The target is 8-oxo-dGTP diphosphatase from Nocardiopsis.

Here is its sequence: MQDGDGNGWVSLPDGSRRWGLYGAAGLLLYADDMSGTGHVLLQHRAEWTHMGGLWGIPGGARNRDETPLEAAVREFREEVTGDLSEYTVLGVHEHDLSVWRYDTFLVRMPELVPFHPGNSESLEVRWVSLDEAGGLPLLPAFRSAWPQLLAGLGAPSETSGA

And here is our starting minibinder, 94 residues long: MRERLERLARLIVDAFERILRKAAESNPEYRELYDQVDFEELRRLAGNFLELFRSMERIFKENPELFKENPELKSFQRDFEMNFEDFQEEERRQ

Predicted starting complex, target first:
Amino acid sequence: MQDGDGNGWVSLPDGSRRWGLYGAAGLLLYADDMSGTGHVLLQHRAEWTHMGGLWGIPGGARNRDETPLEAAVREFREEVTGDLSEYTVLGVHEHDLSVWRYDTFLVRMPELVPFHPGNSESLEVRWVSLDEAGGLPLLPAFRSAWPQLLAGLGAPSETSGA
Amino acid sequence: MRERLERLARLIVDAFERILRKAAESNPEYRELYDQVDFEELRRLAGNFLELFRSMERIFKENPELFKENPELKSFQRDFEMNFEDFQEEERRQ
Repeated sequence: MQDGDGNGWVSLPDGSRRWGLYGAAGLLLYADDMSGTGHVLLQHRAEWTHMGGLWGIPGGARNRDETPLEAAVREFREEVTGDLSEYTVLGVHEHDLSVWRYDTFLVRMPELVPFHPGNSESLEVRWVSLDEAGGLPLLPAFRSAWPQLLAGLGAPSETSGA
Repeated sequence: MRERLERLARLIVDAFERILRKAAESNPEYRELYDQVDFEELRRLAGNFLELFRSMERIFKENPELFKENPELKSFQRDFEMNFEDFQEEERRQ
């Protein structure tokens, strides 16, 4: 569409490529259930998508004129239906490769707000307890970041001491 | 590996047809494209991902606005190209 559209490939020094001319961002929503058990909102990817059948978070390429947080929120609203009006940013996990980066925003919700897939790219969107989340078939980059993400949420006993 | 890639390719074409059909229901430009695409030929190419990629890239190149302006088709193109990138990396290792 416009020059500021972040859709496109960035080449890494090792010859591999990453999607997002200005990097990418996503939201990791966190909330406690009524018993005080922590949950995160995860997306089960449709089989036809890239790395289909794996679990991750809603997110995507940043546009030039967006902050990473603005991009993460926009992508969430494009991919997920539900009420994202009351949230608190707890922090950000920065995966910075110099020429490309992915920012994961840790976001607290007041409760387990019901969310659903906003399009056919997801099989489901589900609140998953912290204990269960670590055992799912996660996207590789998300799995690699999971111990740090979990530590940022403040649930140390469920991270096996990360 | 060849069977898994062929299955993935078939799922990709099925998704393309479904997404484009939905866009075509309310927009004559997408309807025109939907009517022009030979989805059965694309499915036949599922056994050869490189040929499928070439056919799909031609469609993307000839209709850039349609894929840019529809969020689901934009995401489809992104995922397709990422899947092809993985295929190319695997081929280079062999």

All the structures and binding effects we discuss are model predictions, so experiments might tell a different story.

## Step 1: Position 86

We begin with the starting design as our template, the best design so far, and substitute D to W at position 86. This variant is predicted to be a far weaker binder of the target. The binder's D86, on helix 6, makes a hydrogen bond to the target's H50. With tryptophan there, the binder can no longer be placed reliably on the target. Presumably a bulky ring is a poor stand-in for a small hydrogen bond acceptor. We keep the template.

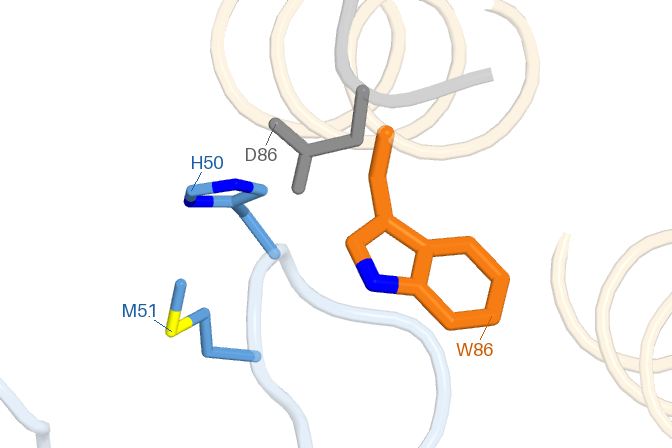
D to W at position 86, with the variant laid onto the earlier design's pose, showing the old side chain in gray, the new one in orange, and target residues H50 and M51 in blue. Dashes in these pictures mark polar contacts in a single prediction; the discussion ignores those that don't recur across predictions.

## Step 2: Positions 18 and 82

Next, R to E at position 18 and M to E at position 82 together likely disfavor complex formation, and strongly. In the template, R18 on helix 1 only grazes the target's W48, while M82 on helix 6 nestles against the target's W9, W19 and H50. The variant has no dependable binding arrangement. Putting a charge among those aromatic rings is the natural suspect, but we cannot separate the two substitutions. Neither is kept.

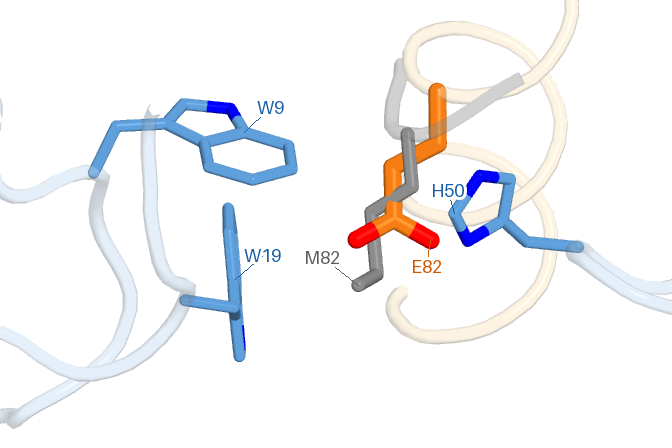
M to E at position 82, with target residues W9, W19 and H50.

## Step 3: Positions 81 and 83

With E to F at position 81 and N to Q at position 83, the modelled interaction loses strength against the template. F81 lies against the target's W9 and W19 but lacks the glutamate's hydrogen bond to W9. Q83 still touches the target's H50 and adds hydrogen bonds to the backbone of its W48 and T49. Meanwhile, the binder's D79 loses its hydrogen bond to the backbone of the target's H50. Perhaps the losses outweigh the new contacts. The template stands.

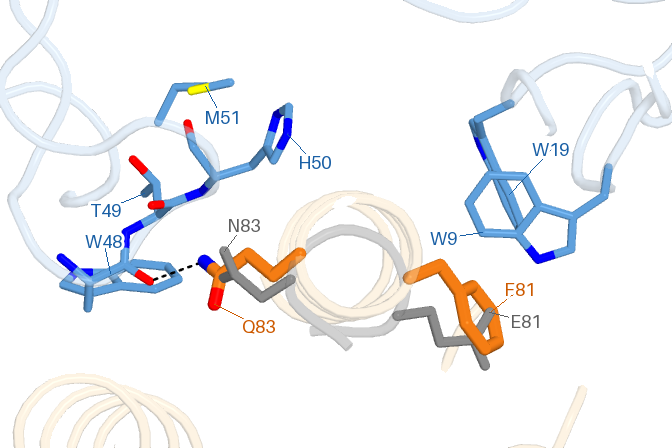
E to F at position 81 and N to Q at position 83, with target residues W9, W19, W48, T49, H50 and M51.

## Step 4: Position 82

Introduced into the binder, M to L at position 82 gives a predicted affinity that is essentially conserved. Leucine holds on to the target's W9 and H50 but not W19, and the binder's E81 loses its hydrogen bond to W9. So those two contacts seem dispensable here, and another hydrophobic side chain can apparently do methionine's job. With nothing gained, we stay with M82.

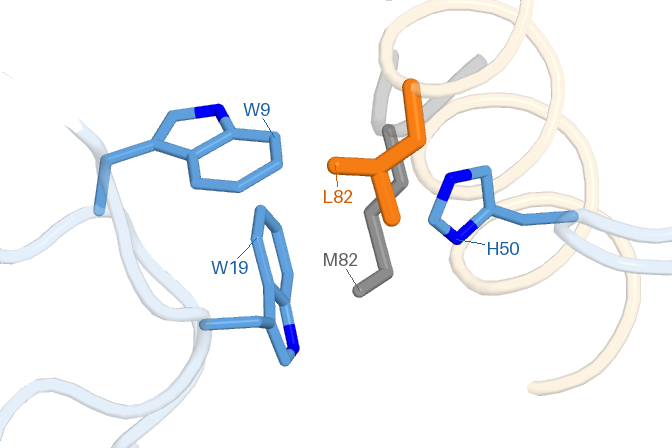
M to L at position 82, beside the target's W9, W19 and H50.

## Step 5: Positions 68 and 89

Now take K to R at position 68 with E to P at position 89. The computed affinity declines sharply relative to the template. Both original residues are peripheral: K68 on helix 5 brushes the target's Q2 and D5, and E89 on helix 6 brushes its S16. Yet no trustworthy complex emerges, which such faint contacts hardly explain. Proline lacks the backbone hydrogen a helix relies on, so it may disturb helix 6, though it isn't tested alone. We drop both.

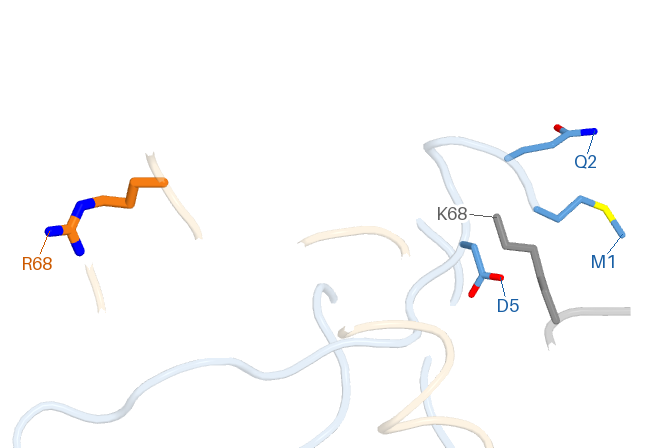
K to R at position 68, laid onto the earlier design's pose, with target residues M1, Q2 and D5.

## Step 6: Positions 15 and 86

The variant with A to D at position 15 and D to P at position 86 is expected to be a much weaker binder. The template's A15, on helix 1, rests against the target's W48, and its D86 bonds to the target's H50. The variant's placement is too uncertain for us to read new contacts. Either a charge against the tryptophan or a proline in the helix could be responsible. The template is unchanged.

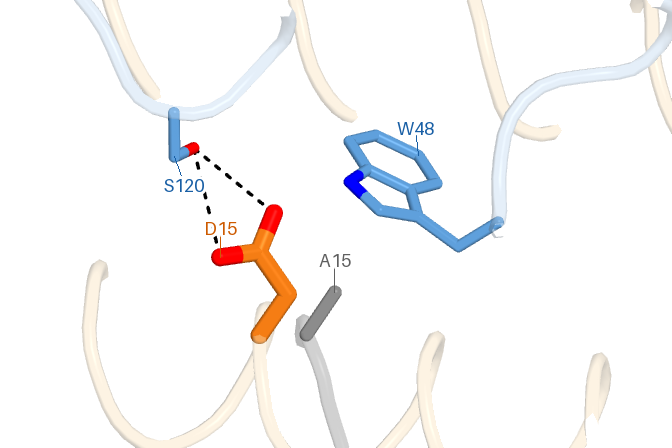
A to D at position 15, with target residues W48 and S120.

## Step 7: Positions 76 and 78

Combining F to Y at position 76 with R to W at position 78 likely disfavors complex formation by a wide margin. Beforehand, the binder's F76 leans on the target's W48, and its R78 lies along the target's W19. Afterward, no convincing fit is found. The added hydroxyl may be hard to bury, or the rigid tryptophan may not fit where a flexible arginine does. We carry neither forward.

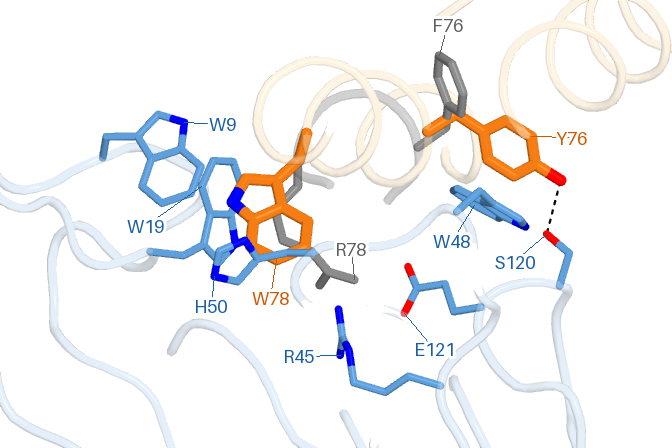
F to Y at position 76 and R to W at position 78, with target residues including W9, W19, W48 and E121.

## Step 8: Position 15

With A to M at position 15, the predicted interaction loses strength against the template. Methionine touches the target's W48, as alanine does, while over on helix 6 the binder's E81 stops resting against the target's W9. The contacts offer no clear cause, but the space beside W48 may suit a small side chain best. Alanine stays.

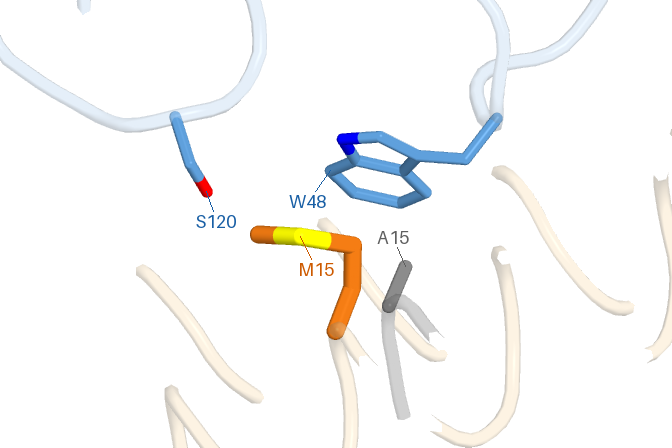
A to M at position 15, beside the target's W48 and S120.

## Step 9: Position 79

Introducing D to H at position 79 gives a predicted affinity that is improved. Consider the aspartate's situation on helix 6. It forms a salt bridge with the target's R45 and touches its T49 and H50, but it also sits near the target's E121, negative beside negative. Histidine gives up the salt bridge, retains a hydrogen bond to the H50 backbone, fits against W48 and T49, and makes a hydrogen bond to E121.

Turning a repulsive neighbor into a partner plausibly explains the gain. It comes even though the binder's E72 loses touch with the target's N119, and its E81 loses both its hydrogen bond and its close fit with the target's W9. This variant becomes the template.

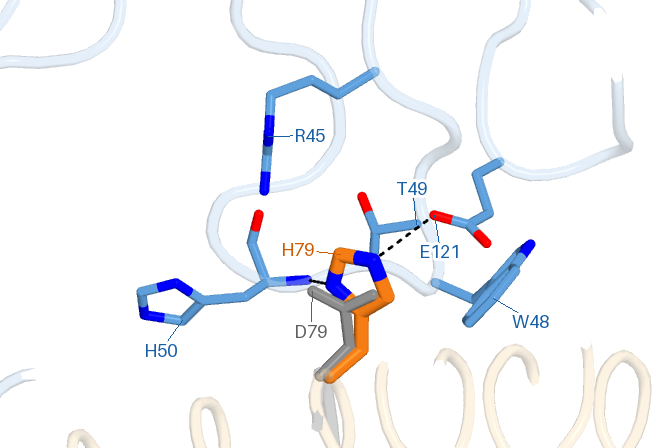
D to H at position 79, with target residues R45, W48, T49, H50 and E121.

## Step 10: Positions 72 and 76

With E to Y at position 72 and F to L at position 76, the computed affinity falls far below that of our new template. The binder's E72 makes a hydrogen bond to the target's S120, whereas tyrosine lies against the neighboring N119. L76 still meets the target's W48, but without an aromatic ring, and the binder's N83 loses a hydrogen bond to the W48 backbone. Any of these changes might contribute, and we keep neither substitution.

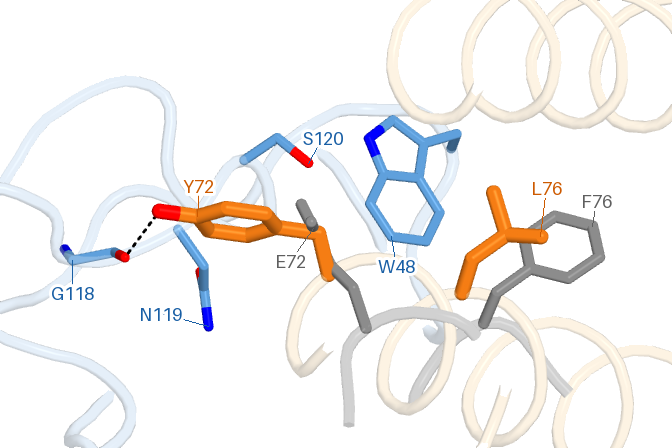
E to Y at position 72 and F to L at position 76, with target residues W48, G118, N119 and S120.

## Step 11: Positions 71 and 81

The variant carrying P to R at position 71 and E to L at position 81 is predicted to be a stronger binder. On helix 6, P71 has no lasting contact with the target, but arginine reaches the target's E78 and forms a salt bridge. E81 by now only skims the target's W9 and W19, whereas leucine settles against W19. Opposite charges pair up, and a hydrophobic side chain meets an aromatic ring. Both make chemical sense, though we can't apportion the credit. Both join H79 in the template.

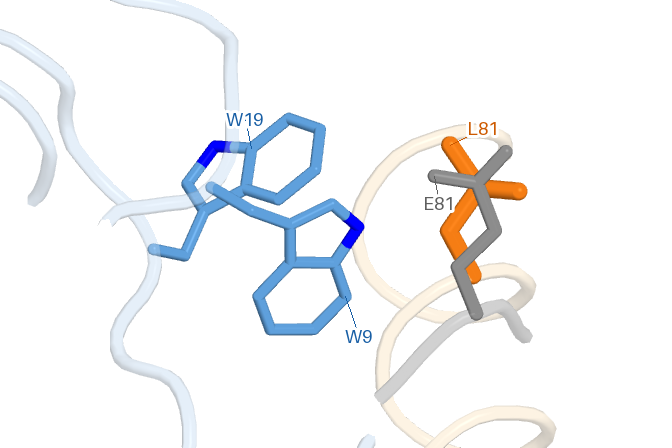
E to L at position 81, with target residues W9 and W19.

## Step 12: Position 29

E to D at position 29 likely leaves complex formation about the same. This position is on helix 2, and neither residue engages the target consistently. Shortening a side chain there while preserving its charge would seem to matter little. We retain E29.

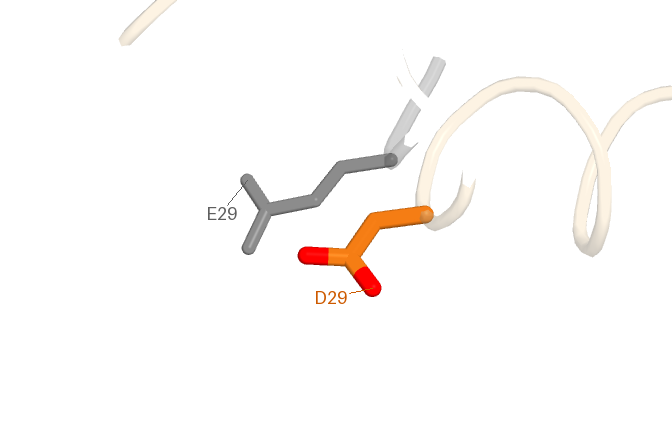
E to D at position 29, with no target residue near enough to draw.

## Step 13: Positions 85 and 91

With E to A at position 85 and E to L at position 91, the modelled interaction roughly keeps the template's strength. The binder's E85 touches the target's W9 and R17 and forms a salt bridge with R17. Alanine preserves only the W9 contact. Position 91, further along helix 6, has no regular partner either way. So this salt bridge appears to contribute little, perhaps because water competes for the charges. The template remains as it is.

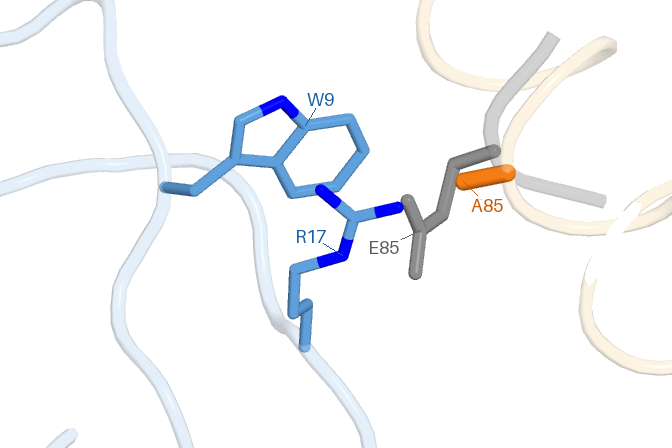
E to A at position 85, with target residues W9 and R17.

## Step 14: Positions 4 and 68

Introduced together, R to E at position 4 and K to R at position 68 give a predicted affinity that is broadly conserved. Position 4, on helix 1, makes no persistent contact before or after. K68 has none in this template either, but R68 touches the target's M1. The binder's R71 gains a hydrogen bond to the backbone of the target's E78, while its L81 slips off the target's W19. These shifts may cancel, or simply be small. Neither substitution is adopted.

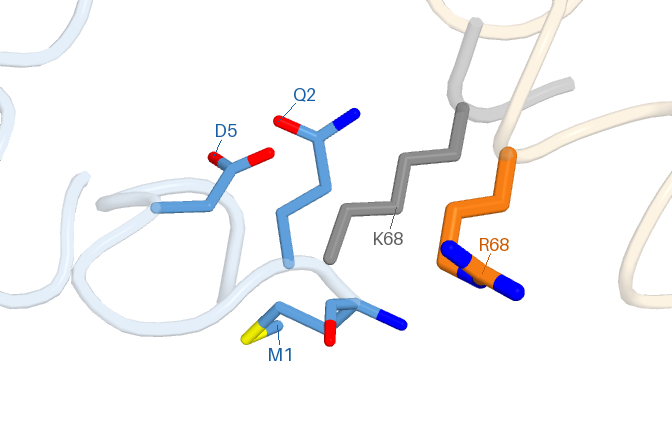
K to R at position 68, with target residues M1, Q2 and D5.

## Step 15: Position 79

For H to S at position 79, the computed affinity declines steeply relative to the template. Serine still touches the target's W48 and T49, but the hydrogen bonds to its H50 backbone and E121 are gone. An added bond from the binder's R71 to the backbone of the target's E78 doesn't make up the difference. We can infer that avoiding a negative charge is not enough here, and that the side chain also needs the reach to bond with those partners. We keep histidine.

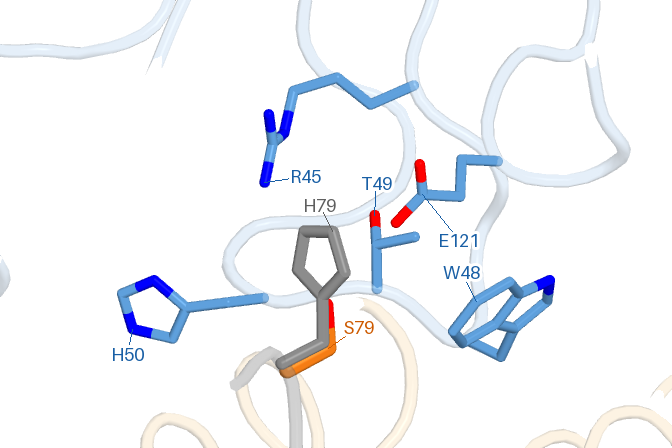
H to S at position 79, among the target's R45, W48, T49, H50 and E121.

## Step 16: Position 19

The variant with I to L at position 19 is predicted to be about as effective a binder as the template. From helix 1, either side chain rests against the target's W48. They share size and hydrophobic character, so the branching seems unimportant. Isoleucine stays.

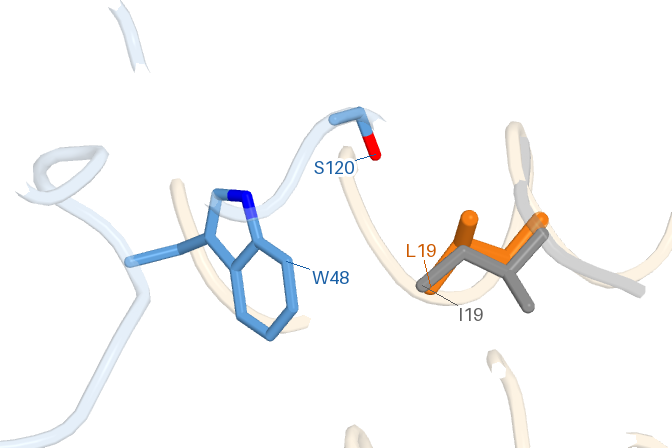
I to L at position 19, with target residues W48 and S120.

## Step 17: Positions 68 and 91

Pairing K to R at position 68 with E to L at position 91 likely leaves complex formation essentially unaffected. Unlike the lysine, R68 forms a salt bridge with the target's D3, while position 91 remains unengaged. This arginine finds a different partner than in step 14, which suggests a loose contact at the edge of the interface. Its being tolerated twice also points toward the proline as the trouble in step 5. We adopt neither substitution.

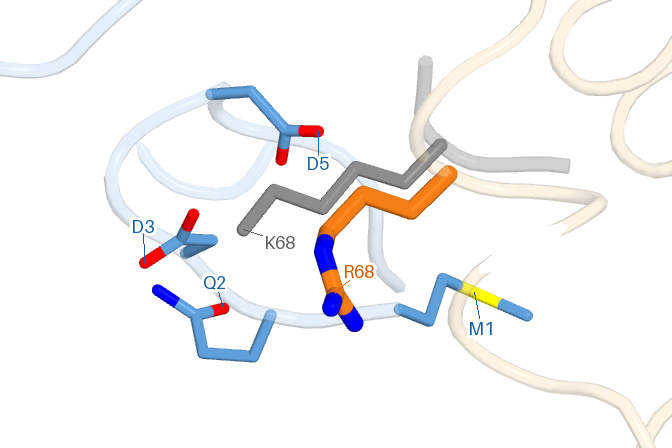
K to R at position 68, with target residues M1, Q2, D3 and D5.

## What this target wants

Our best design overall is the template from step 11, carrying P to R at position 71, D to H at position 79 and E to L at position 81. It is predicted to bind far better than the starting design, with a confidently modelled interface.

Here is its sequence: MRERLERLARLIVDAFERILRKAAESNPEYRELYDQVDFEELRRLAGNFLELFRSMERIFKENPELFKENRELKSFQRHFLMNFEDFQEEERRQ

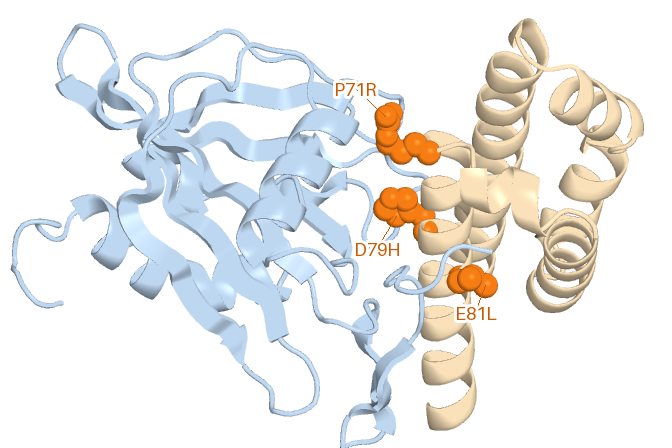
The whole final complex, with the target in pale blue, the binder in pale orange, and the side chains that differ from the start as orange spheres.

So what do the predictions favor? First, a nonpolar cradle for the target's W48, built from the binder's L8, L11, A15, I19 and F76. Alanine does better than methionine at position 15, while position 19 accepts isoleucine or leucine.

Second, they favor a side chain at position 79 that can hydrogen bond to both the target's H50 backbone and its E121. Histidine outperforms negative aspartate and short serine, and it is the only gain we can trace to a single substitution.

Third, they favor hydrophobic side chains facing the target's W9, W19 and H50, with methionine or leucine at binder position 82. Leucine at 81 is favored as a pair with arginine at 71, which meets the target's E78.

Around this core, the best design keeps polar links from binder to target: R7 to E47, E72 to S120, K74 to D5, S75 and R78 to E121, N83 to the W48 backbone, and D86 to H50. Outlying salt bridges from binder positions 68 and 85 seem to count for little.

Finally, the predictions argue against tryptophan at binder position 86. Less firmly, because these substitutions come in pairs, they also argue against acidic residues at 15 and 82, prolines late in helix 6, and disturbing the binder's E72, F76 and R78.